Biochemist: The target is an AMIN domain-containing protein from a Vulcanimicrobiota bacterium: MAALAGGTATAQQAPSETGTDANGPITILKNMAPETGVEVDLNGQQVDHFRRVAYGDVTGVVHPGLNSLTVRWDQPVQRLDFKVAFAPTRNNFRNVVVVQDDASRDPALRQPGSHTYTFTIPG

The starting design is a 77-residue minibinder: MIEPMDDNMTPEERREIERRVEEYLRARGMLEGSPLTILGAMKARDGEQPALVFLQNRYFVFSLAEDGSVSIEPLRN

A model of the two together, with the target as the first chain:
Amino acid sequence: MAALAGGTATAQQAPSETGTDANGPITILKNMAPETGVEVDLNGQQVDHFRRVAYGDVTGVVHPGLNSLTVRWDQPVQRLDFKVAFAPTRNNFRNVVVVQDDASRDPALRQPGSHTYTFTIPG
Amino acid sequence: MIEPMDDNMTPEERREIERRVEEYLRARGMLEGSPLTILGAMKARDGEQPALVFLQNRYFVFSLAEDGSVSIEPLRN
């Protein structure tokens, strides 16, 4: 029965057993520049190696308050191009880290190195 | 406070990705009354195009290949 009337989607809202995986806050790490030799740690836990363009869920690794993301590269890299985005409610993402570095502009990328980025998650 | 998720592509490329995602889902009956929101998409040099999608009260990543193949996975850490 398609209920329909005006309310349409609203009334049939079954309680969502799956709501626990989508209705809470979510934090994602998105890499836009693949590299080799990169290790990414968030709050001391390894979360990525930036080997491909990808989205990753880091919700279980971040916490309210101050967070620390460390990117370490053991050989020269061309670009570090990634973001961490936080959504306090469904679909309402905002970037809490934005990194766009290029070896032509930042000599530190032309040799092994690391950088730590801090950010705050409300709540 | 809604941020564009991420774009390293033109608006035309983004619309094409959206079309491909919708076409894929419709052909498989996966859009049955569920809201679909395409939150972002990226273009990789190896031809892979991951797209972040909210569907059926969950987040998914669609991987769209140049050969026309499509795969879908729940978002994972």
């Amino acid at each position: 029965m398609a209920a329909l009337a005006g309310g349409t989607a609203t009334a049939q809202q079954a309680p969502s057993e799956t709501g626990t995986d989508a209705n809470g806050p979510i934090t994602i790490l998105k890499n836009m520049a693949p590299e080799t030799g990169v290790e990414v740690d968030l709050n001391g836990q390894q979360v990525d190696h930036f080997r491909r363009v990808a989205y990753g869920d880091v919700t279980g690794v971040v916490h309210p308050g101050l967070n620390s993301l460390t990117v370490r590269w053991d050989q020269p890299v061309q670009r570090l191009d990634f973001k961490v985005a936080f959504a306090p409610t469904r679909n309402n993402f905002r970037n809490v880290v934005v990194v766009q570095d290029d070896a032509s502009r930042d000599p530190a990328l032309r040799q092994p190195g690391s950088h730590t980025y801090t950010f705050t998650i409300p709540g | 406070m809604i941020e564009p998720m991420d774009d390293n592509m033109t608006p035309e490329e983004r619309r094409e990705i959206e079309r491909r995602v919708e076409e894929y889902l419709r052909a498989r009956g996966m859009l049955e009354g569920s809201p679909l929101t395409i939150l972002g998409a990226m273009k990789a040099r190896d031809g892979e195009q991951p797209a972040l999608v909210f569907l059926q009260n969950r987040y998914f990543v669609f991987s769209l290949a140049e050969d026309g193949s499509v795969s879908i996975e729940p978002l994972r850490n």

How does it sit?

Structural biologist: Its strands and loops lie against a patch of target strands and loops. Binder M42, P50, L52, V61 and L75 gather around the target's Y55, while binder F54 and Y59 meet the target's N91. Every structure and outcome here is computed, with nothing measured in a lab. Mutations are always in the binder, and the partners we name are the target's.

Biochemist: The first trial is M5Q/L39P/R45D, all in loops. M5 rests against I28, K30, Y55, A85 and F93, L39 meets N91, and R45 has no steady partner. Is this variant predicted to bind worse than the start?

Structural biologist: No, better, so it becomes the reference, our best design so far. The binder shifts, Q5 hydrogen-bonds to K30 and N95, P39 adds F93, and D45 grazes R79. Replacing a positive charge near that arginine may help, but the mutations share the credit.

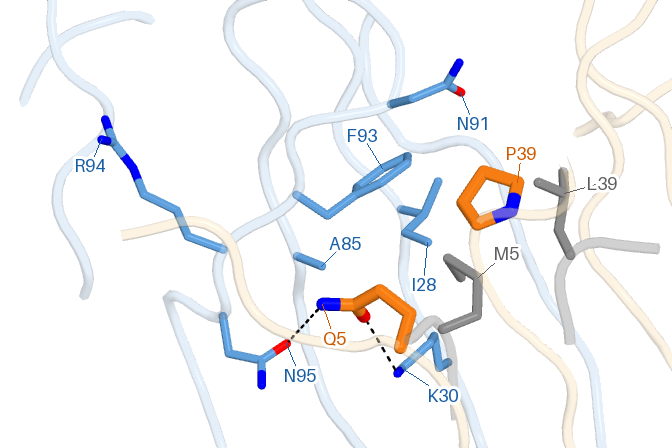
M5Q and L39P near target K30, N91, F93 and N95, with old side chains gray, new ones orange and target residues blue. Here and below, any dashes link polar atoms that lie close in one sampled model; a bond that most other predictions lack is treated as absent in the text.

Biochemist: Binder D7 forms salt bridges with K30 and K83 and touches M32. P39 meets N91 and F93, E48 pairs with R52, and E73 grazes M1. What's D7F/P39E/E48M/E73D likely to do to binding?

Structural biologist: Likely diminish it greatly. F7 and M48 find no steady partners, E39 loses F93, and D73 only brushes T18. The lost charge pairs are plausible culprits.

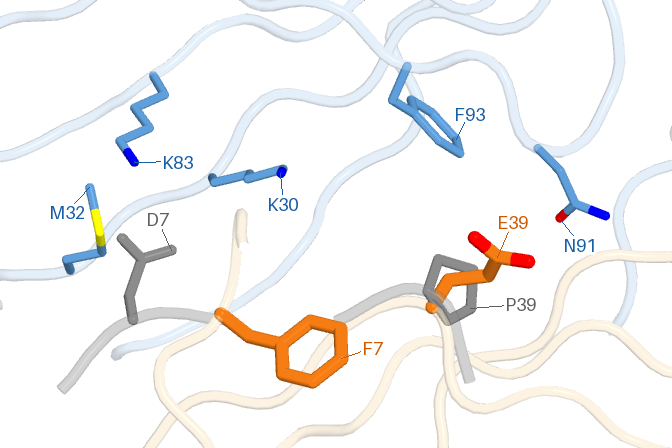
P39E and D7F beside target K30, M32, K83, N91 and F93.

Biochemist: Binder T10 has no steady contact, and G40, in the first strand, hydrogen-bonds to Y55 through its backbone. With T10S/G40M, should we expect improvement?

Structural biologist: Yes, improvement is expected, and this becomes the reference. The pose shifts and M40 nestles against K30, Y55 and F93, while S10 stays off the interface. Methionine probably fills space that glycine leaves empty, though it isn't tested alone.

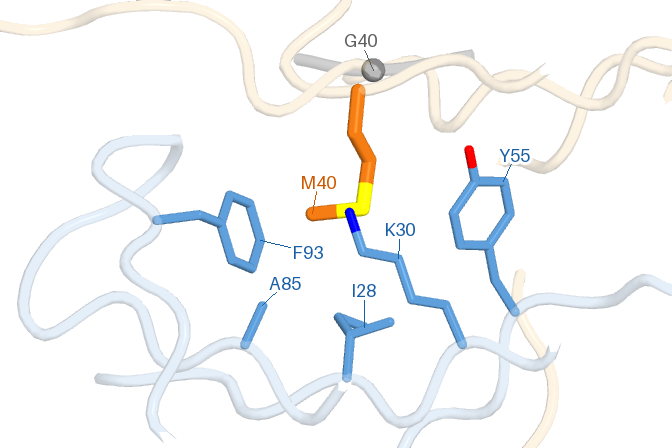
G40M among target I28, K30, Y55, A85 and F93.

Biochemist: Binder A44 touches V53, F54 lies against R90 and N91, and R76 shares a backbone hydrogen bond with target D57. How does A44N/F54L/R76Y affect the thermodynamic favourability of binding?

Structural biologist: It's predicted to go down. N44 and Y76 keep the old contacts, but L54 loses N91, and binder Y59 loses a hydrogen bond to it. Leucine may support that loop less well than a ring does.

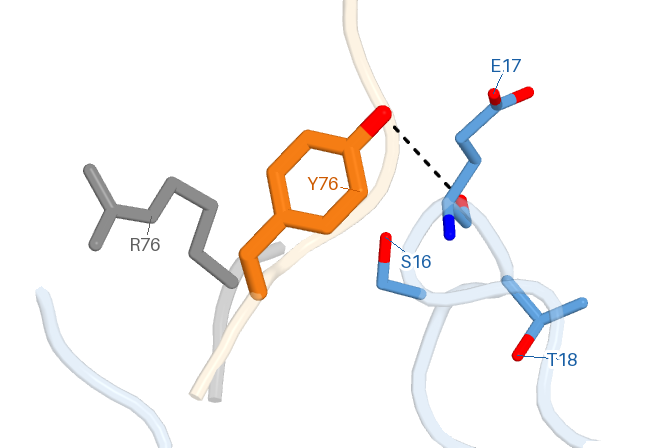
R76Y near target S16, E17 and T18.

Biochemist: Binder D45 now pairs with R79. Y59 touches I26 and F93 and hydrogen-bonds to N91, L75 contacts I28, Y55 and D57, and N77 skims D57. What does D45Y/Y59R/L75M/N77D do to binding?

Structural biologist: It's predicted to weaken it severely, leaving no reliable placement from which to read contacts. Losing both an acid and a well-connected tyrosine could explain that.

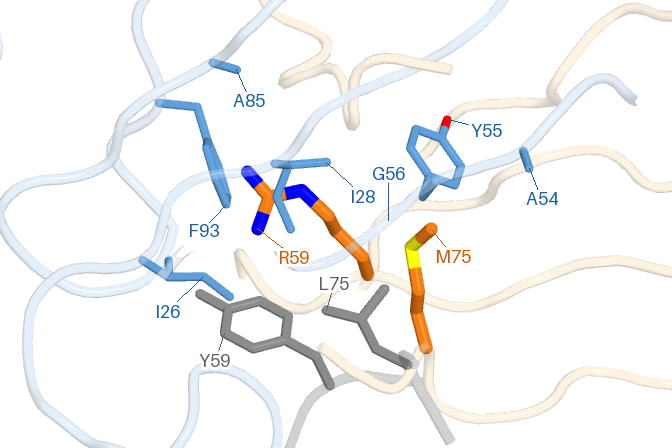
Y59R and L75M, laid onto the earlier design's pose, near target I26, I28, Y55 and F93.

Biochemist: Binder D7 bridges K30 and K83, and V61, in the third strand, touches Y55. What does D7N/V61K do to the strength of the complex?

Structural biologist: It weakens the modelled complex greatly. N7 has no steady partner, K61 hardly reaches Y55, and binder Q5 loses contacts with K30 and F93. Asparagine keeps aspartate's size without its charge, so charge may matter, though lysine could also disturb the nonpolar patch.

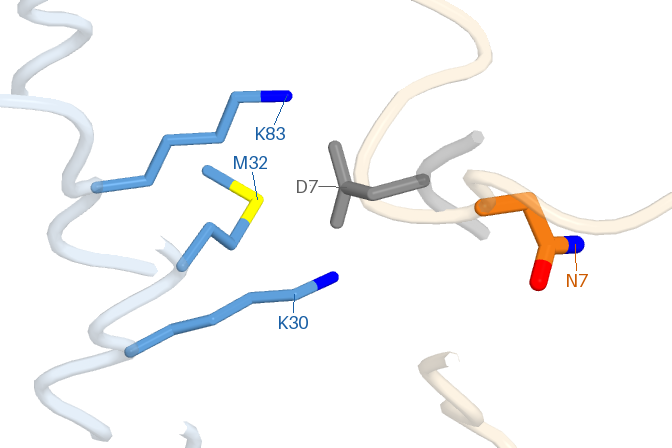
D7N beside target K30, M32 and K83.

Biochemist: Take D45N/N57A/L75R/R76I. Binder D45 pairs with R79, N57 skims D21, A22, N23 and R90, L75 meets I28, Y55 and target D57, and R76 bonds to that aspartate's backbone. Is predicted binding worse than the reference's?

Structural biologist: Yes, far worse, and the binder's position is uncertain. Removing the acid and putting a charge against I28 and Y55 are both suspects.

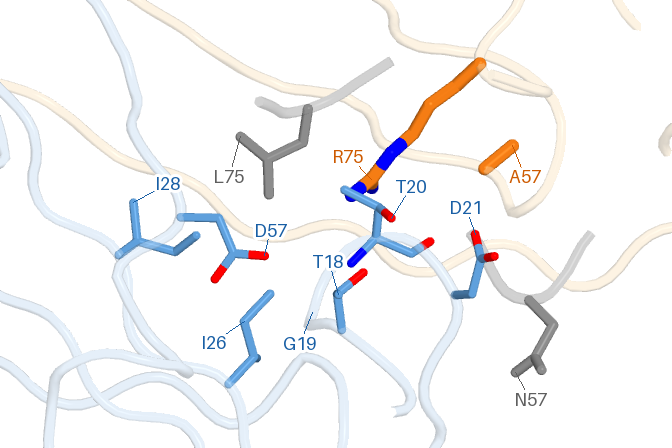
L75R and N57A, laid onto the earlier design's pose, near target D21, I26, I28 and D57.

Biochemist: Binder L52, in the second strand, touches F93, and L75 meets I28, Y55 and D57. What's L52Y/L75Y likely to do?

Structural biologist: Likely diminish binding sharply. No trustworthy arrangement emerges. The rings may be too bulky for spaces that suit leucine.

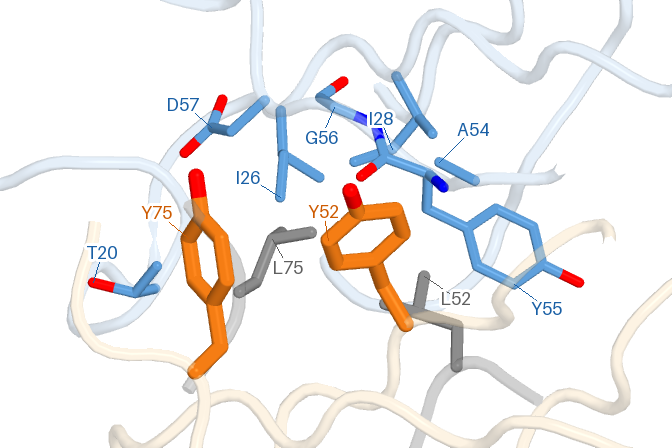
L75Y and L52Y, laid onto the earlier design's pose, near target I26, I28, Y55 and D57.

Biochemist: Binder A44 touches V53, L52 touches F93, N57 skims the loop around A22, and R58 has no steady partner. Should we expect A44I/L52V/N57H/R58Y to improve things?

Structural biologist: No, expect a steep decline, with no dependable docking. Isoleucine might crowd V53, or valine fall short of F93, but I can't separate those possibilities.

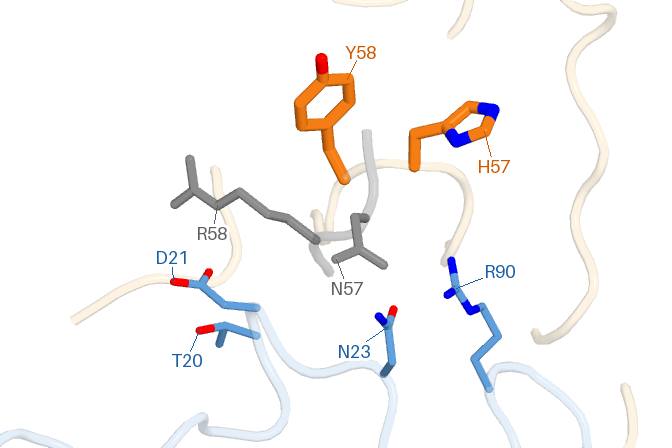
N57H and R58Y, laid onto the earlier design's pose, near target T20, D21, N23 and R90.

Biochemist: Binder F54 lies against R90 and N91, while R58 makes no lasting contact. How does F54Y/R58H affect the favourability of binding?

Structural biologist: It drops sharply in the prediction, and the binder's placement is unresolved. The extra hydroxyl may not fit, or R58 may matter in ways its contacts don't show.

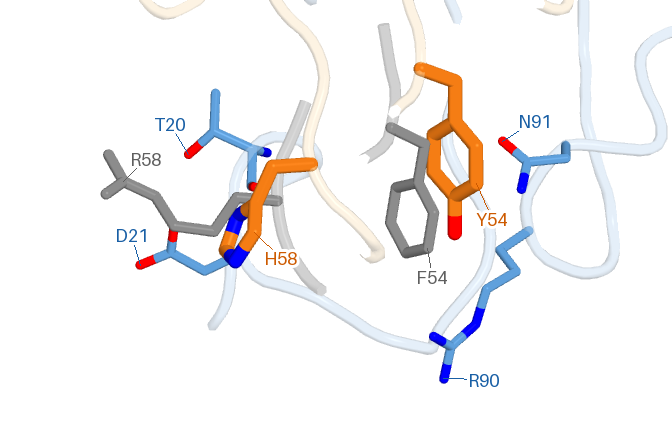
R58H and F54Y, laid onto the earlier design's pose, near target T20, D21, R90 and N91.

Biochemist: Binder Q5 hydrogen-bonds to K30 and F93, and P39 rests on N91 and F93. What does Q5M/P39L do to binding?

Structural biologist: Nothing notable; predicted binding holds steady, and the reference stays. M5 keeps the backbone bond to K30 and lies along F93, R94 and N95, while L39 meets R90 and F93. New packing may offset the contacts lost as the binder shifts.

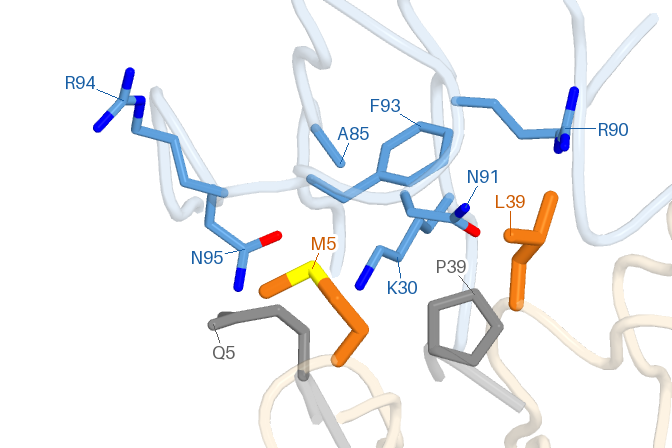
Q5M and P39L near target K30, R90, F93, R94 and N95.

Biochemist: Binder D7 pairs with K30 and K83, M40 touches K30, Y55 and F93, and N77 grazes D57. What does D7Q/M40I/N77G do to the complex's strength?

Structural biologist: It's predicted to weaken it greatly, and no binding mode is credible. Glutamine can't form salt bridges, and branched isoleucine may fit less well than flexible methionine.

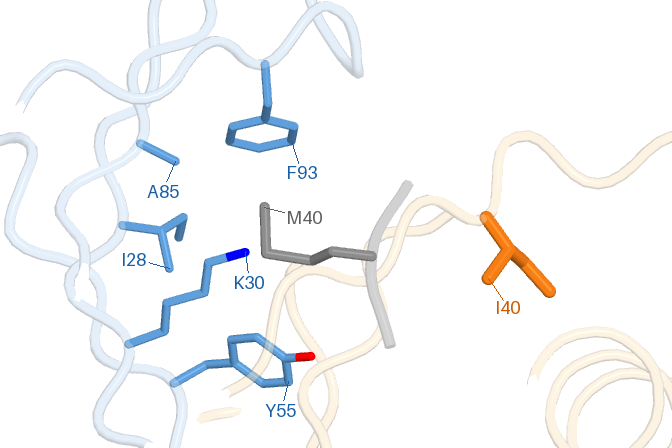
M40I, laid onto the earlier design's pose, among target I28, K30, Y55, A85 and F93.

Biochemist: In the binder's first strand, M42 contacts M32, V53, A54 and Y55, and A44 touches V53. R58 and E73 lack steady partners. Is M42Y/A44V/R58H/E73Q predicted to bind worse?

Structural biologist: Yes, much worse. Y42 loses A54 and V44 keeps V53, while H58 grazes P15 and Q73 stays free. The binder shifts, and its Q5 and D7 lose bonds to K30. Extra bulk on that strand may displace it.

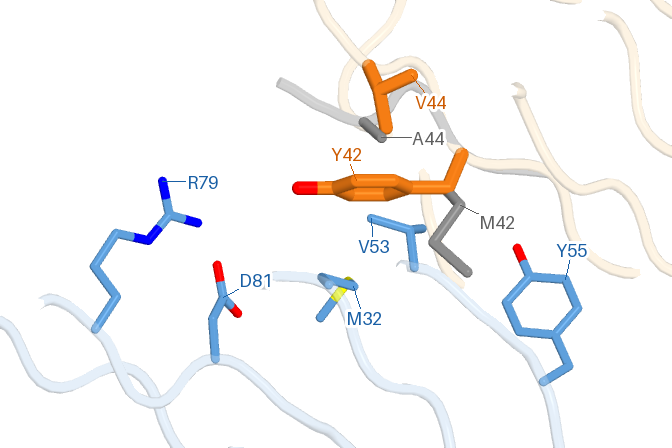
M42Y and A44V, with the old binder laid onto the new pose, near target M32, V53 and Y55.

Biochemist: Binder N57 lightly touches R90 and the A22 loop, and L75 sits against I28, Y55 and target D57. What's N57D/L75E likely to do?

Structural biologist: Likely diminish binding. The binder's new aspartate gains a salt bridge with R90, but E75 has no steady contact, and binder R76 loses its backbone bond. Glutamate probably suits neither the nonpolar surface nor the target's nearby acid.

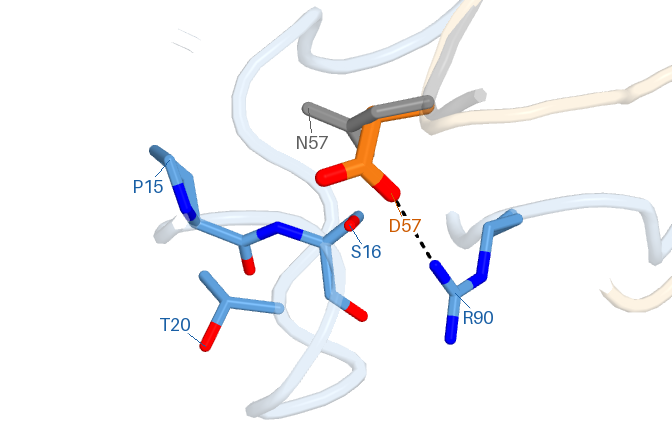
N57D, with the old binder laid onto the new pose, near target P15, S16, T20 and R90.

Biochemist: Binder M9 has no steady partner, and P39 touches N91 and F93. If we introduce M9L/P39L, should we expect improvement?

Structural biologist: No, expect no meaningful change, so neither is kept. L9 stays clear of the target and L39 keeps both partners. Either nonpolar residue seems to serve at 39.

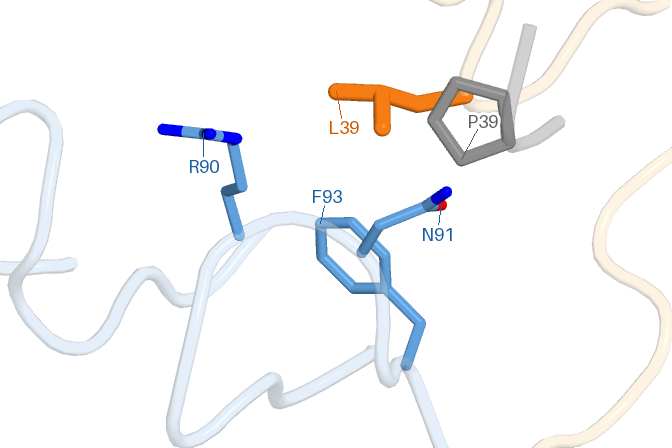
P39L beside target R90, N91 and F93.

Biochemist: Binder A41 grazes Y55, and M42 meets M32, V53, A54 and Y55. How does A41R/M42Y affect the favourability of binding?

Structural biologist: It's predicted to fall a long way. R41 still only grazes Y55, Y42 loses A54, and binder M40 loses K30. Both variants with Y42 fare badly, suggesting a poor fit, although neither isolates it.

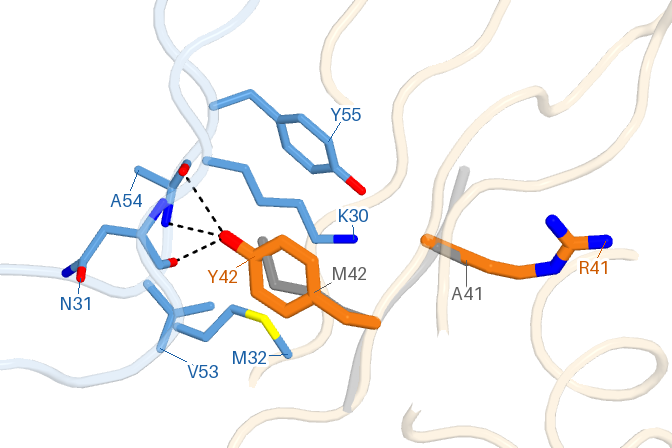
M42Y and A41R near target K30, M32, V53, A54 and Y55.

Biochemist: Binder D7 bridges K30 and K83, P50 touches V53 and Y55, with a backbone bond to the latter, and N57 skims the A22 loop. What does D7E/P50Q/N57G do to binding?

Structural biologist: Predicted binding holds steady, and the reference stays. E7 keeps both salt bridges, Q50 hydrogen-bonds to A54's backbone, and G57 has no steady contact. Keeping the charge at 7 seems to count for more than keeping the length.

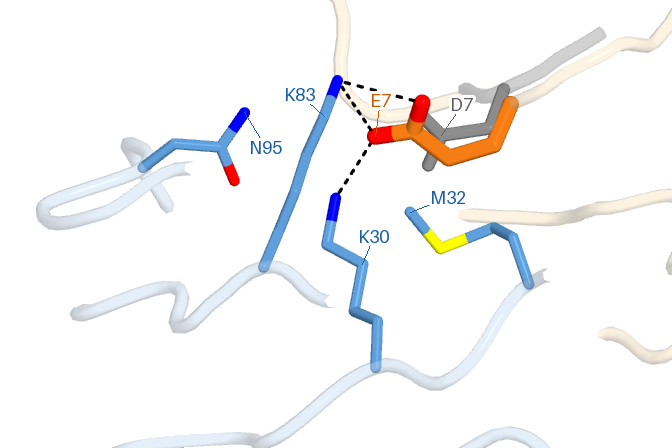
D7E beside target K30, M32, K83 and N95.

Biochemist: Binder A44 touches V53, and P50 meets V53 and Y55. The binder's own V53 and F60 have no steady partners. What does A44G/P50Y/V53I/F60W do to the complex's strength?

Structural biologist: It strengthens the modelled complex, and becomes the reference. Y50 lies against target V53, G44 brushes it and M32, and I53 and W60 stay off the interface. Binder D45 gains a backbone bond to M32, and D46 reaches target V53. Glycine may let that loop settle closer, but the same D45 bond appears in the previous trial without a predicted gain.

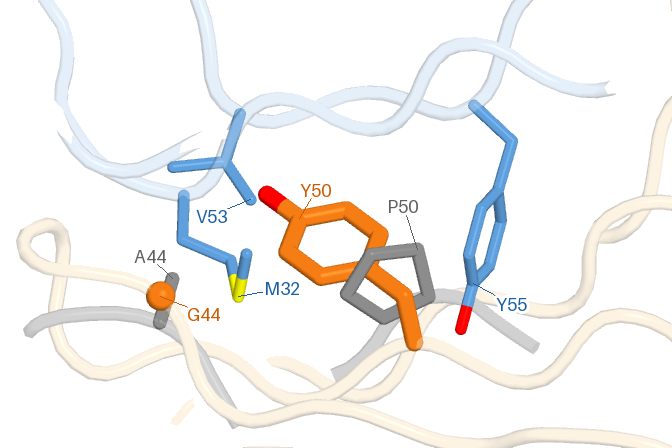
P50Y and A44G near target M32, V53 and Y55.

Biochemist: Binder D7 pairs with K30 and K83, L52 now touches I28, Y55 and F93, and R76 bonds to target D57's backbone. Is D7H/L52I/R76F predicted to bind worse than the reference?

Structural biologist: Yes, far worse. H7 hydrogen-bonds to D81 but forms neither salt bridge, I52 keeps only I28, and F76 just grazes D57. Any of those losses could contribute.

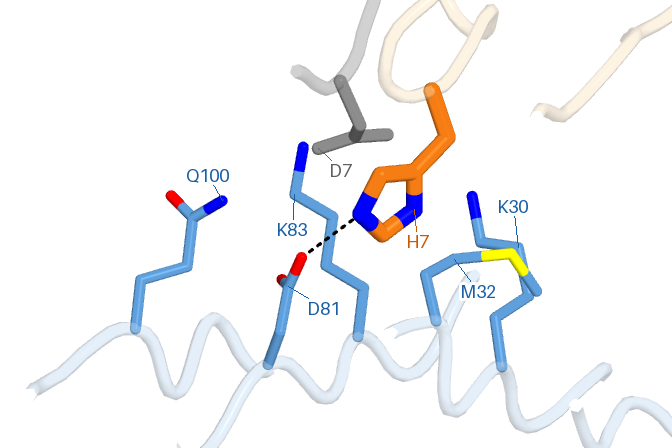
D7H near target K30, M32, D81 and K83.

Biochemist: Which design comes out best overall?

Structural biologist: The one combining M5Q/L39P/R45D, T10S/G40M and A44G/P50Y/V53I/F60W. It has a confidently modelled interface and is predicted to bind far better than the start: MIEPQDDNMSPEERREIERRVEEYLRARGMLEGSPLTIPMAMKGDDGEQYALIFLQNRYWVFSLAEDGSVSIEPLRN

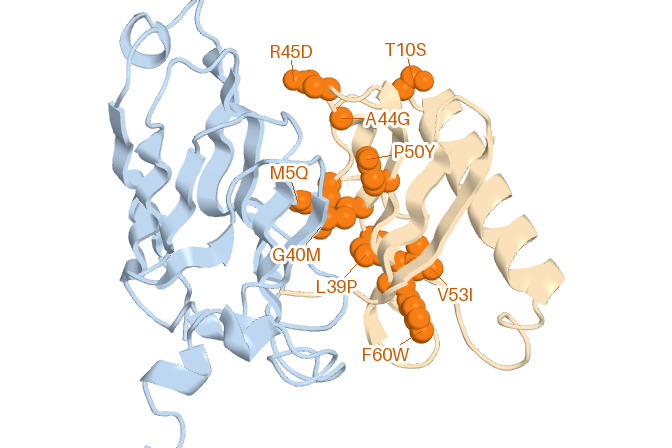
The whole final complex, with the target pale blue, the binder pale orange and side chains that differ from the start as orange spheres.

Biochemist: So what does this target want from a binder?

Structural biologist: The predictions favour nonpolar cover for the target's I28, V53, Y55 and F93, supplied by binder M40, M42, Y50, L52, V61 and L75. They favour acids at the edge: aspartate or glutamate at binder 7 for K30 and K83, and aspartate at 45 for R79. Binder F54 and Y59 hold the target's N91 loop, with proline or leucine at 39. Position 5 accepts glutamine or methionine, and 44 does best small.

The predictions disfavour losing either acid, placing charges at 61 or 75, putting tyrosine at 42, and replacing L52, F54 or Y59. Every trial changes several residues together, so these preferences are inferred from combinations.